# Tuning an antibody against a ribosomal protein acetyltransferase

The target was [ribosomal protein bS18]-alanine N-acetyltransferase from Actinomycetes.

Target sequence: MSVRLRPMRLADLDTVLELEEQLFAPDTWTRAMYRDELARTDTRNYLVAEEDDRVVGYAGLIAYADEAHVATIGVAAGRQGEGIGALLLDALLTEADRRSPVVLLEVRADNEVAQGLYRRRGFTEAGRRPRYYQPSGTDAVVMRRERR

Starting antibody Fv, numbered sequentially along each chain: VH: EVQLQESGPSLVKPSQTLSLTCSVTGDSSGIRNWSWIRKFPGNKLEYMGYIYYIGITYYHPSLKSRISITRDTSKNQHYLQLSSVTTEDTATYYCANGGLYYWGEGTLVTVSA VL: DIVLTQSPATLSVTPGDSVSLSCRASQSILDDLHWYQQKSHESPRLLIKYASTLESGIPSRFSGSGSGTDFTLSINSVETEDFGMYFCQQDYELPVTFGGGTKLEIK

Predicted complex (target, then binder):
């Protein structure tokens, strides 16, 4: 795999926002939100996955002394299933383990592929938000991972 | 399609706390953050702040000492509290998603003695 | 804070006229400028995202142009249902800000 990770920079935001639109429209994070996140270097760690000088994925961690949160992970639709998401997640978890005793994330109950990946990284179910995803009625699963 | 509905008292006395609820129904999957906006008499719109699903907030600097935005994800609701209100806080209050694609109907709150 | 200045404040037109509404930003905001319509007793309705991208379900007589500091919303052949307030909004940086609005009224 020729994909490498590096810190997200302001210059990446045009591409990151294109990926946001592809993956999360119509409720995308805005340039203003990313600019604010990138300015908060004391608690934020944002990464891009790059191949041949093209951004193909991104991820972000918010880490406080008592807990951390996986804020976002996104991979270009044509590049999913190649392990890029796992690469991004592993990098976030390395930083989370340095900063916080626990890391949290939220995932759909019916997303067994993602949950499998998270369990292999030491996440366990910590709670559910019943029927959070409508109209399907699918639960939101809160997952938690202790520092290694 | 997602639907948002504001609720709360329409009349609040000066120095009290304005408390509003945004109830979210319909397909909210993929929506990660929620905003509050108000429209003053004279058609001036002011963005008040947002909360995203893991509980992290942003507040407009002019409101930072008085505003609180919270959530109850089990009820699919978000809350606005604005303390120490004056007549200058009289406005129509809207909730919206973070990208401002979907807006609630708005609720007029009058601050008056 | 980024100030968005809309002009004119009021625009009176006859149905069938074509019009342009202006929004000027106090600094460059790239294309992070969005246009909303608000009719009496209704919530704002998104028309244009990112200066020029027409939102799904919005009539093609609406269009947007511009980048940087100067932006225009155009309505080609105004219909009676188009009257109301029009706002621009930026999300280039926090806080999000809105323009003061242009009232489009039917002559």
């Amino acid at each position: 795999m020729s994909v490498r990770l590096r810190p997200m920079r302001l210059a990446d935001l045009d591409t990151v926002l294109e990926l946001e639109e592809q993956l999360f429209a119509p409720d995308t994070w805005t340039r203003a939100m990313y600019r604010d996140e990138l300015a908060r270097t004391d608690t934020r760690n944002y990464l891009v996955a790059e191949e041949d000088d093209r951004v193909v994925g991104y991820a972000g961690l918010i880490a406080y002394a008592d807990e951390a949160h996986v804020a976002t992970i996104g991979v270009a639709a044509g590049r999913q299933g190649e392990g890029i998401g796992a690469l991004l997640l592993d990098a976030l978890l390395t930083e989370a383990d340095r900063r916080s005793p626990v890391v949290l994330l939220e995932v759909r109950a019916d997303n067994e592929v993602a949950q499998g990946l998270y369990r292999r990284r030491g996440f366990t179910e910590a709670g559910r938000r019943p029927r959070y995803y409508q109209p399907s009625g699918t639960d939101a699963v809160v997952m938690r991972r202790e520092r290694r | 399609e997602v639907q948002l509905q504001e609720s709360g008292p329409s009349l609040v006395k000066p120095s009290q706390t304005l408390s509003l609820t945004c109830s979210v129904t319909g397909d909210s999957s993929g929506i990660r953050n929620w905003s509050w906006i108000r429209k003053f008499p004279g058609n001036k719109l002011e963005y008040m702040g947002y909360i995203y699903y893991i509980g992290i907030t942003y507040y407009h600097p002019s409101l930072k000492s008085r505003i609180s935005i919270t959530r109850d994800t089990s009820k699919n609701q978000h809350y606005l509290q604005l303390s120490s209100v004056t007549t200058e806080d009289t406005a129509t209050y809207y909730c919206a998603n973070g990208g401002l694609y979907y807006w609630g109907e708005g609720t007029l709150v009058t601050v008056s003695a | 804070d980024i100030v968005l200045t809309q002009s004119p404040a009021t625009l009176s037109v006859t149905p069938g006229d074509s019009v342009s509404l202006s929004c000027r930003a106090s600094q460059s905001i790239l294309d992070d400028l969005h246009w909303y319509q608000q009719k009496s007793h209704e919530s704002p309705r998104l028309l244009i995202k990112y200066a020029s991208t027409l939102e799904s379900g919005i009539p093609s007589r609406f269009s947007g142009s511009g980048s940087g500091t100067d932006f225009t919303l155009s309505i080609n052949s105004v219909e009676t249902e188009d009257f109301g307030m029009y706002f621009c909004q930026q999300d280039y940086e926090l806080p999000v800000t809105f323009g003061g609005g242009t009232k489009l009224e039917i002559k």

All structures and outcomes here were computed predictions, and none was measured in the lab.

## The VH loops and VL position 91

The first trial changed VH Ile54 to Phe and VL Asp91 to Ala, for a large predicted gain. Ile54 had rested against target His69, while Phe also reached Ile62 and Ala71, suggesting that the ring filled this patch better. Ala91 kept Asp's contact with target Thr30 and its backbone hydrogen bond to Ala32. This trial could not divide the credit. Both mutations entered the reference, the best design so far, on which each new trial was built.

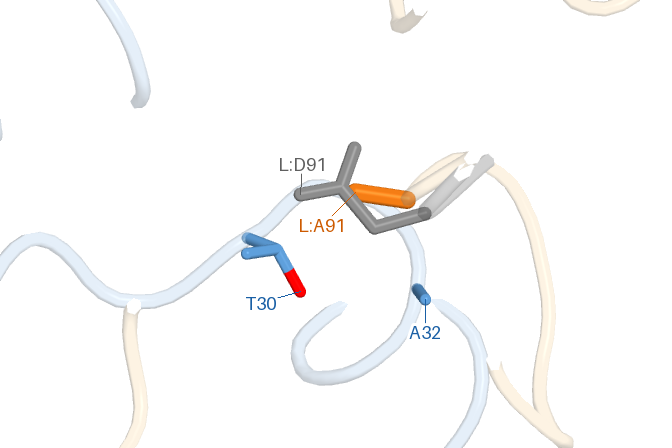
VL Asp91 to Ala beside target Thr30 and Ala32, with the old side chain gray, the new one orange and target residues blue. Here and below, any dashes link polar atoms that lie close in one sampled model; the text goes by what most predictions agree on, which may be fewer bonds.

Changing VH Arg32 to Asp and VH Tyr101 to Asp brought a large predicted loss. Arg32 had formed a salt bridge with target Glu20 and lain against Phe24 and Trp29, and Tyr101 had touched target Pro26. The variant could not be placed reliably, so its contacts were unknown. Two new carboxylates may have been repelled by this acidic region.

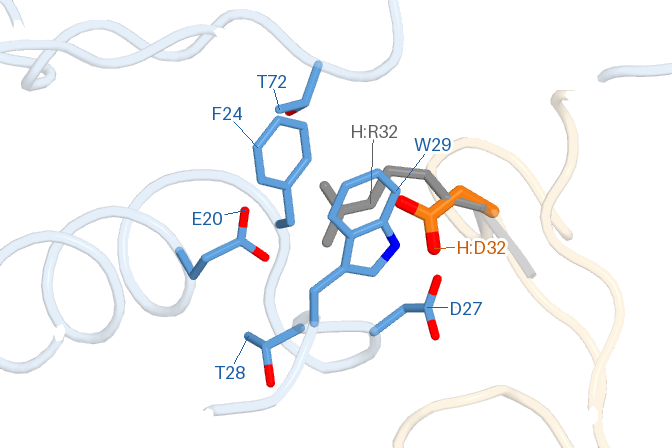
VH Arg32 to Asp, overlaid on the reference pose, with target Glu20, Phe24, Asp27 and Trp29.

VH Gly30 to Lys with VH Arg32 to Trp was strongly disfavored by the calculation. Lys30 only grazed the target. Trp32 retained a backbone hydrogen bond to target Asp27 but gave up the salt bridge and the packing against Phe24 and Trp29. Those losses offered a plausible cause, although Lys30 could have contributed.

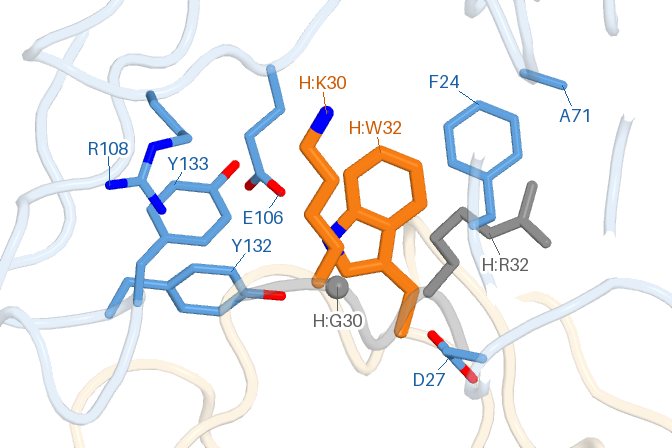
VH Gly30 to Lys and Arg32 to Trp near target Phe24, Asp27, Tyr132 and Tyr133.

## The VL loops and VH position 32

VL Leu30 to Gln, paired with VL Ala91 to Asp, left the prediction about the same. Position 30 traded packing against target Arg31 for a hydrogen bond to Asp14, perhaps an even exchange, while position 91 kept its contacts. Neither mutation was carried forward.

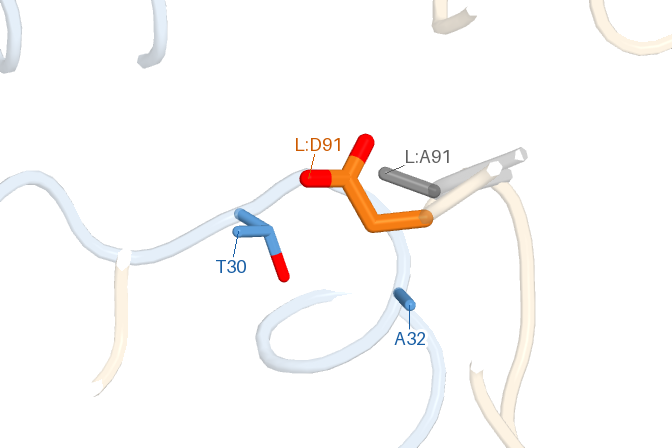
VL Ala91 to Asp beside target Thr30 and Ala32.

VL Tyr92 to Asn was predicted to destabilize the complex. Asn preserved the hydrogen bonds to target Ala32 and Arg35, but no longer lay against Arg31 and Arg35. An aromatic ring offers a broad surface to arginine side chains, which the small amide probably could not replace.

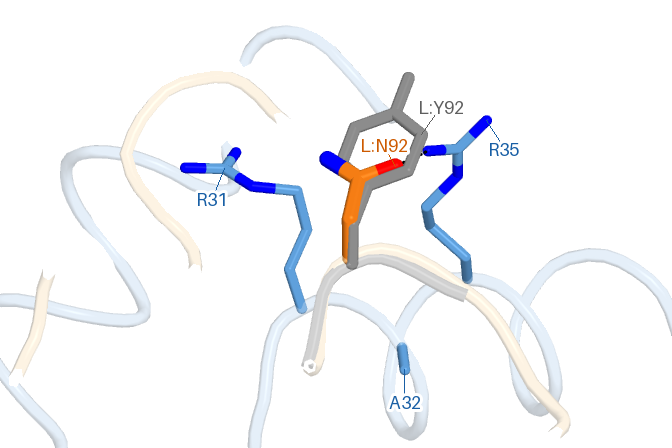
VL Tyr92 to Asn with target Arg31, Ala32 and Arg35.

Mutating VH Arg32 to Gln gave a predicted loss. Gln held the backbone hydrogen bond to target Asp27 and found Tyr132, but lost Glu20, Phe24 and Trp29. A neutral polar side chain apparently could not stand in for arginine's charge and reach.

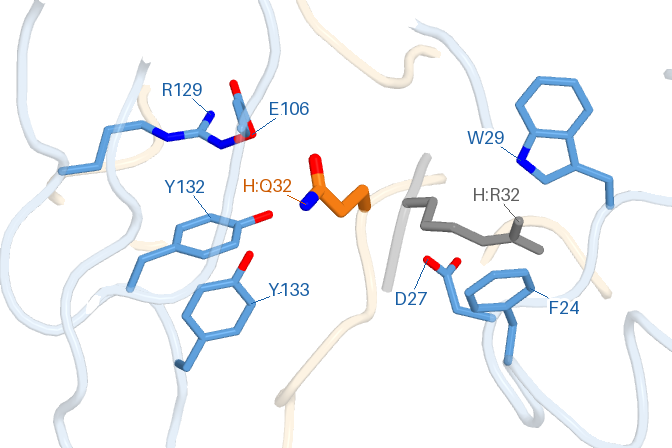
VH Arg32 to Gln among target Phe24, Asp27, Trp29 and Tyr132.

The calculation was indifferent to VL Tyr92 to Phe, and the reference kept Tyr. Phe lost the side-chain hydrogen bond to target Arg35 but maintained the backbone bonds and the packing against both arginines. Set beside the Asn result, this suggested that the ring mattered more than the hydroxyl.

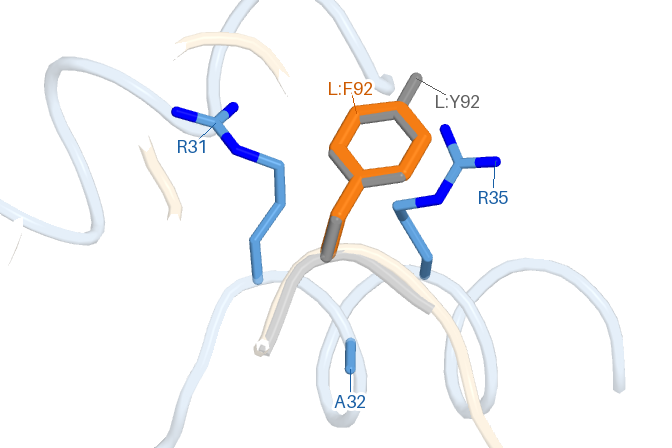
VL Tyr92 to Phe with target Arg31, Ala32 and Arg35.

VL Ala91 to Asp, on its own, produced no appreciable predicted change, so Ala stayed. Both residues touched target Thr30 and bonded to Ala32 through the backbone. Because this undid half of the first trial at no evident cost, it pointed to VH Phe54 as the source of that gain.

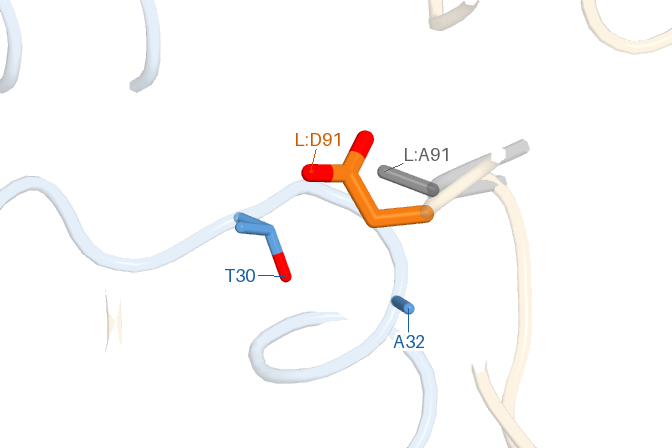
The single mutation VL Ala91 to Asp near target Thr30 and Ala32.

## Around target Asp27 and the neighboring helix

VH Asn97 to Tyr together with VL Glu93 to Phe was predicted to destabilize the complex severely. Asn97 had hydrogen-bonded to target Asp27, and Glu93 had formed a salt bridge with target Arg35. No trustworthy arrangement emerged for the variant. Replacing matched polar partners with bulky rings may have been the problem, but neither mutation could be singled out.

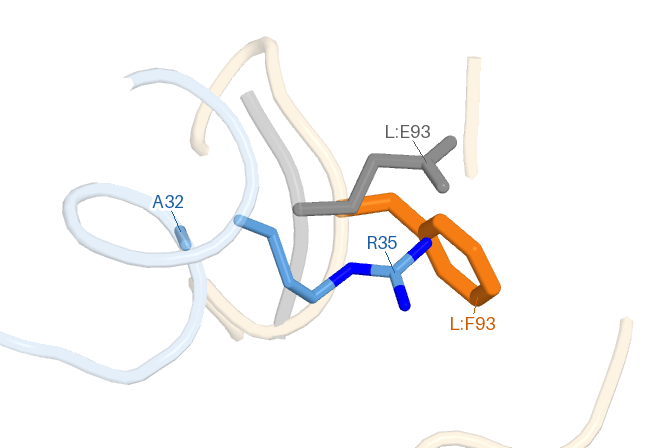
VL Glu93 to Phe, overlaid on the reference pose, with target Ala32 and Arg35.

VH Tyr50 to Trp came out roughly level in the calculation and was not adopted. Either ring leaned on target Met33, so the larger one seemed to add little.

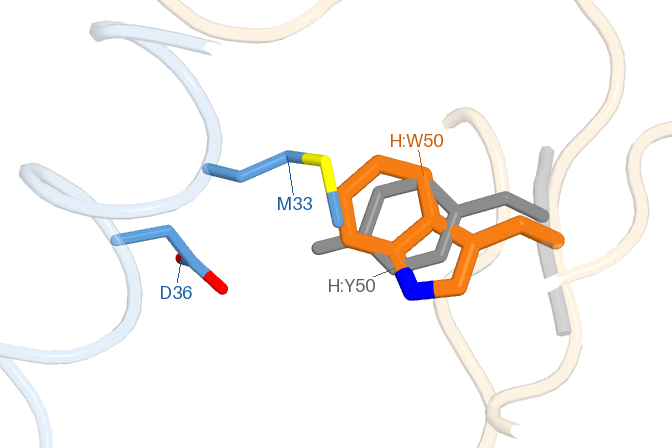
VH Tyr50 to Trp beside target Met33 and Asp36.

The calculation disfavored VH Tyr101 to Asp. Tyr had sat against target Pro26, whereas Asp scarcely reached it. Aromatic rings pair well with proline, and the penalty could have come from losing that contact, from adding negative charge near target Glu21 and Asp27, or from both.

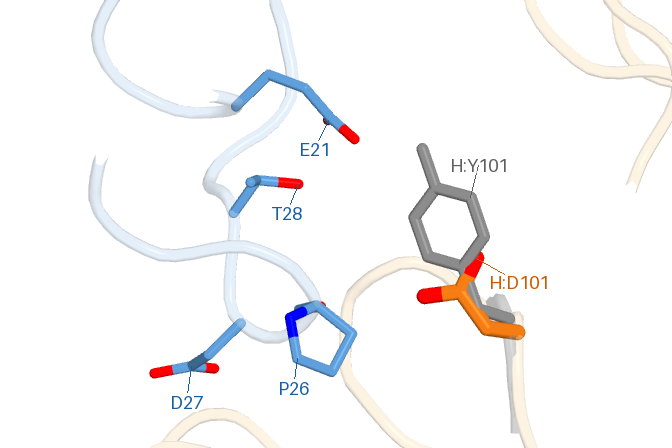
VH Tyr101 to Asp with target Glu21, Pro26, Asp27 and Thr28.

VH Arg32 to His led to a large predicted loss. His kept the backbone bond to target Asp27 and settled against Tyr132 and Tyr133, leaving Glu20, Phe24 and Trp29 behind. Trp and Gln had lost those same partners, strengthening the inference that this site suited a long, positively charged side chain.

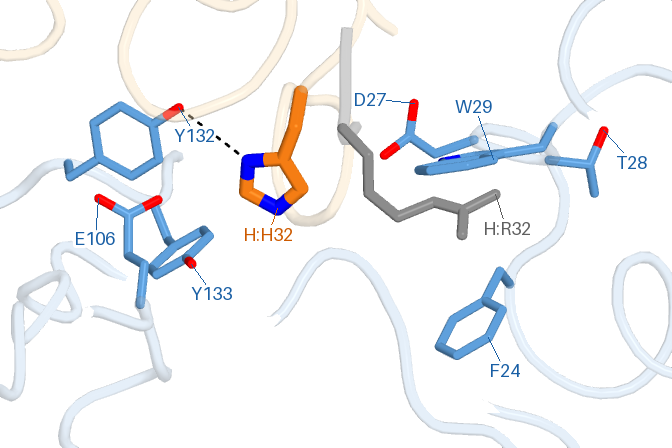
VH Arg32 to His among target Phe24, Asp27, Trp29, Tyr132 and Tyr133.

VH Gly99 to Asn was predicted to stabilize the complex, and the variant became the reference. Gly had offered only a backbone hydrogen bond to target Asp27. Asn kept it, nestled against Asp27, and added bonds to the backbones of Pro26 and Thr28 and to the Thr28 side chain. An amide can both donate and accept hydrogen bonds, which probably suited this loop. Elsewhere, VH Ser28 and Ser29 gained bonds to the backbone of target Gln134, while VH Tyr101 lost its packing against Pro26.

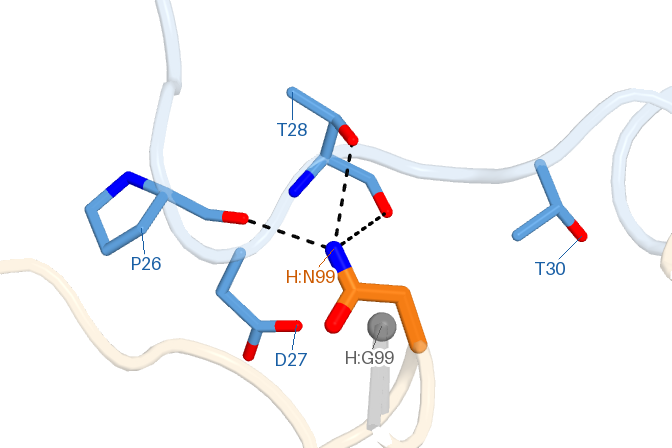
VH Gly99 to Asn with target Pro26, Asp27, Thr28 and Thr30.

## CDR-H1, CDR-H2 and VL position 92

Combining VH Asn33 to Tyr with VL Tyr92 to Phe resulted in a predicted loss. Position 33 exchanged its backbone bond to target Asp27 for a bond to the Thr28 backbone and packing against Trp29 and Met33. Some VH bonds to target Gln134 disappeared, and Phe92 again lacked the side-chain bond to Arg35. Phe92 had been neutral on the earlier reference, making Tyr33 the likelier cause, though it was never tested alone.

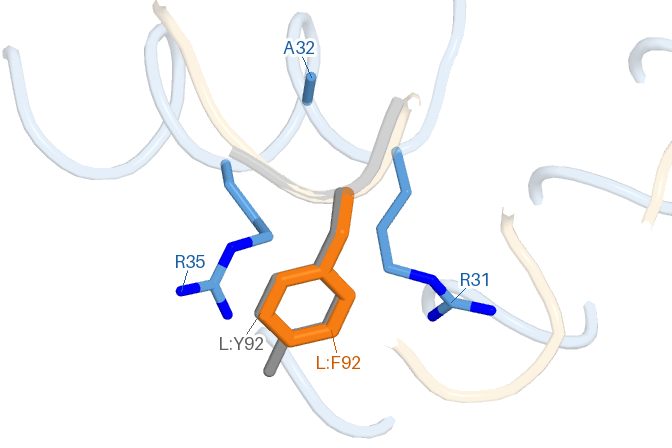
VL Tyr92 to Phe in the double mutant, with target Arg31, Ala32 and Arg35.

With VH Gly26 to His, predicted binding hardly moved, and the reference stood. His pressed against target Pro135, which Gly had only brushed. However, VH Asp27 lost its own contact with that proline, and some bonds to target Gln134 went too, so gains and losses may have cancelled.

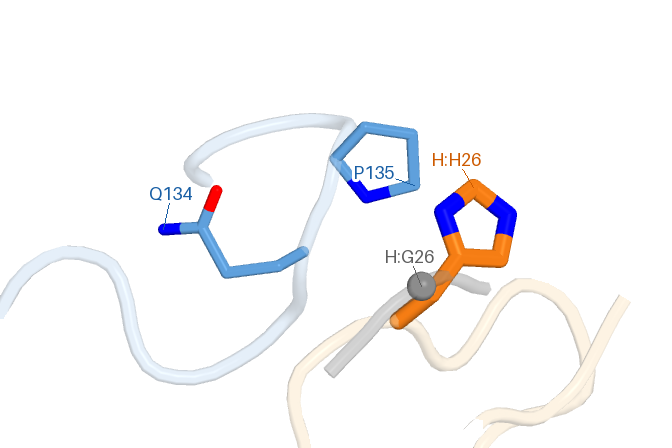
VH Gly26 to His beside target Gln134 and Pro135.

VH Ile56 to Phe plus VL Tyr92 to Leu was disfavored by the calculation. Phe56 met the same target residues as Ile had: Ile62, Tyr64 and His69. Leu92 kept its backbone bonds but lost the packing against target Arg31 and Arg35 and the side-chain bond to Arg35. The missing ring echoed the Asn92 trial, although a cost from Phe56 could not be excluded.

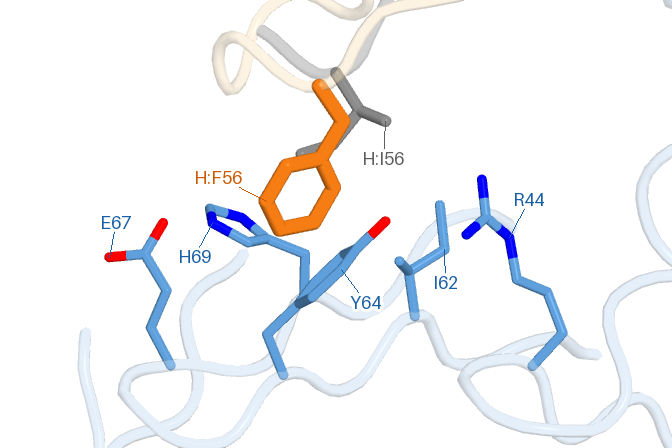
VH Ile56 to Phe near target Ile62, Tyr64 and His69.

## The whole interface

The best design carried VH Ile54 to Phe, VH Gly99 to Asn and VL Asp91 to Ala, a large predicted gain over the start.

Final sequence: VH: EVQLQESGPSLVKPSQTLSLTCSVTGDSSGIRNWSWIRKFPGNKLEYMGYIYYFGITYYHPSLKSRISITRDTSKNQHYLQLSSVTTEDTATYYCANGNLYYWGEGTLVTVSA VL: DIVLTQSPATLSVTPGDSVSLSCRASQSILDDLHWYQQKSHESPRLLIKYASTLESGIPSRFSGSGSGTDFTLSINSVETEDFGMYFCQQAYELPVTFGGGTKLEIK

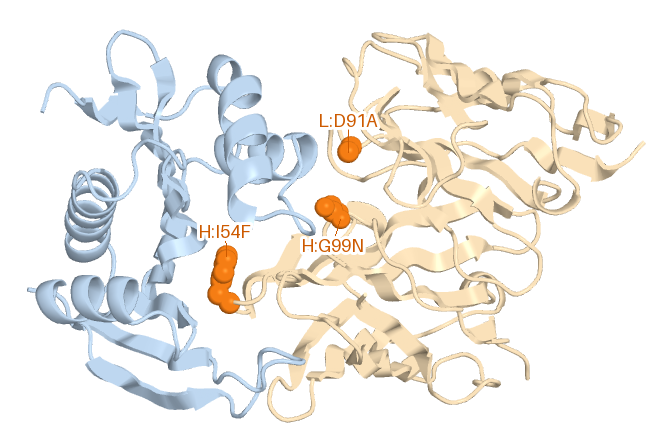
The final complex, with the target pale blue, the binder pale orange and side chains that differ from the start as orange spheres.

On VH, the predictions favored Arg32, whose length and charge suited target Glu20 and Phe24. They also favored an aromatic ring at VH 54 against target Ile62, His69 and Ala71, and a small amide at VH 99 to hydrogen-bond with the target loop from Pro26 to Thr28. On VL, they favored Tyr or Phe at 92, lying against target Arg31 and Arg35. There was more freedom at VH 26 and 50 and VL 30 and 91, at least for the residues tried.

The calculations argued against replacing VH Arg32, putting Asp at VH 101 beside the acidic loop, or removing the ring at VL 92. On the less direct evidence of paired mutations, they also discouraged Tyr at VH 33 and swapping both VH Asn97 and VL Glu93 for aromatics. The side chains associated with predicted gains kept their position's existing partners and added new ones.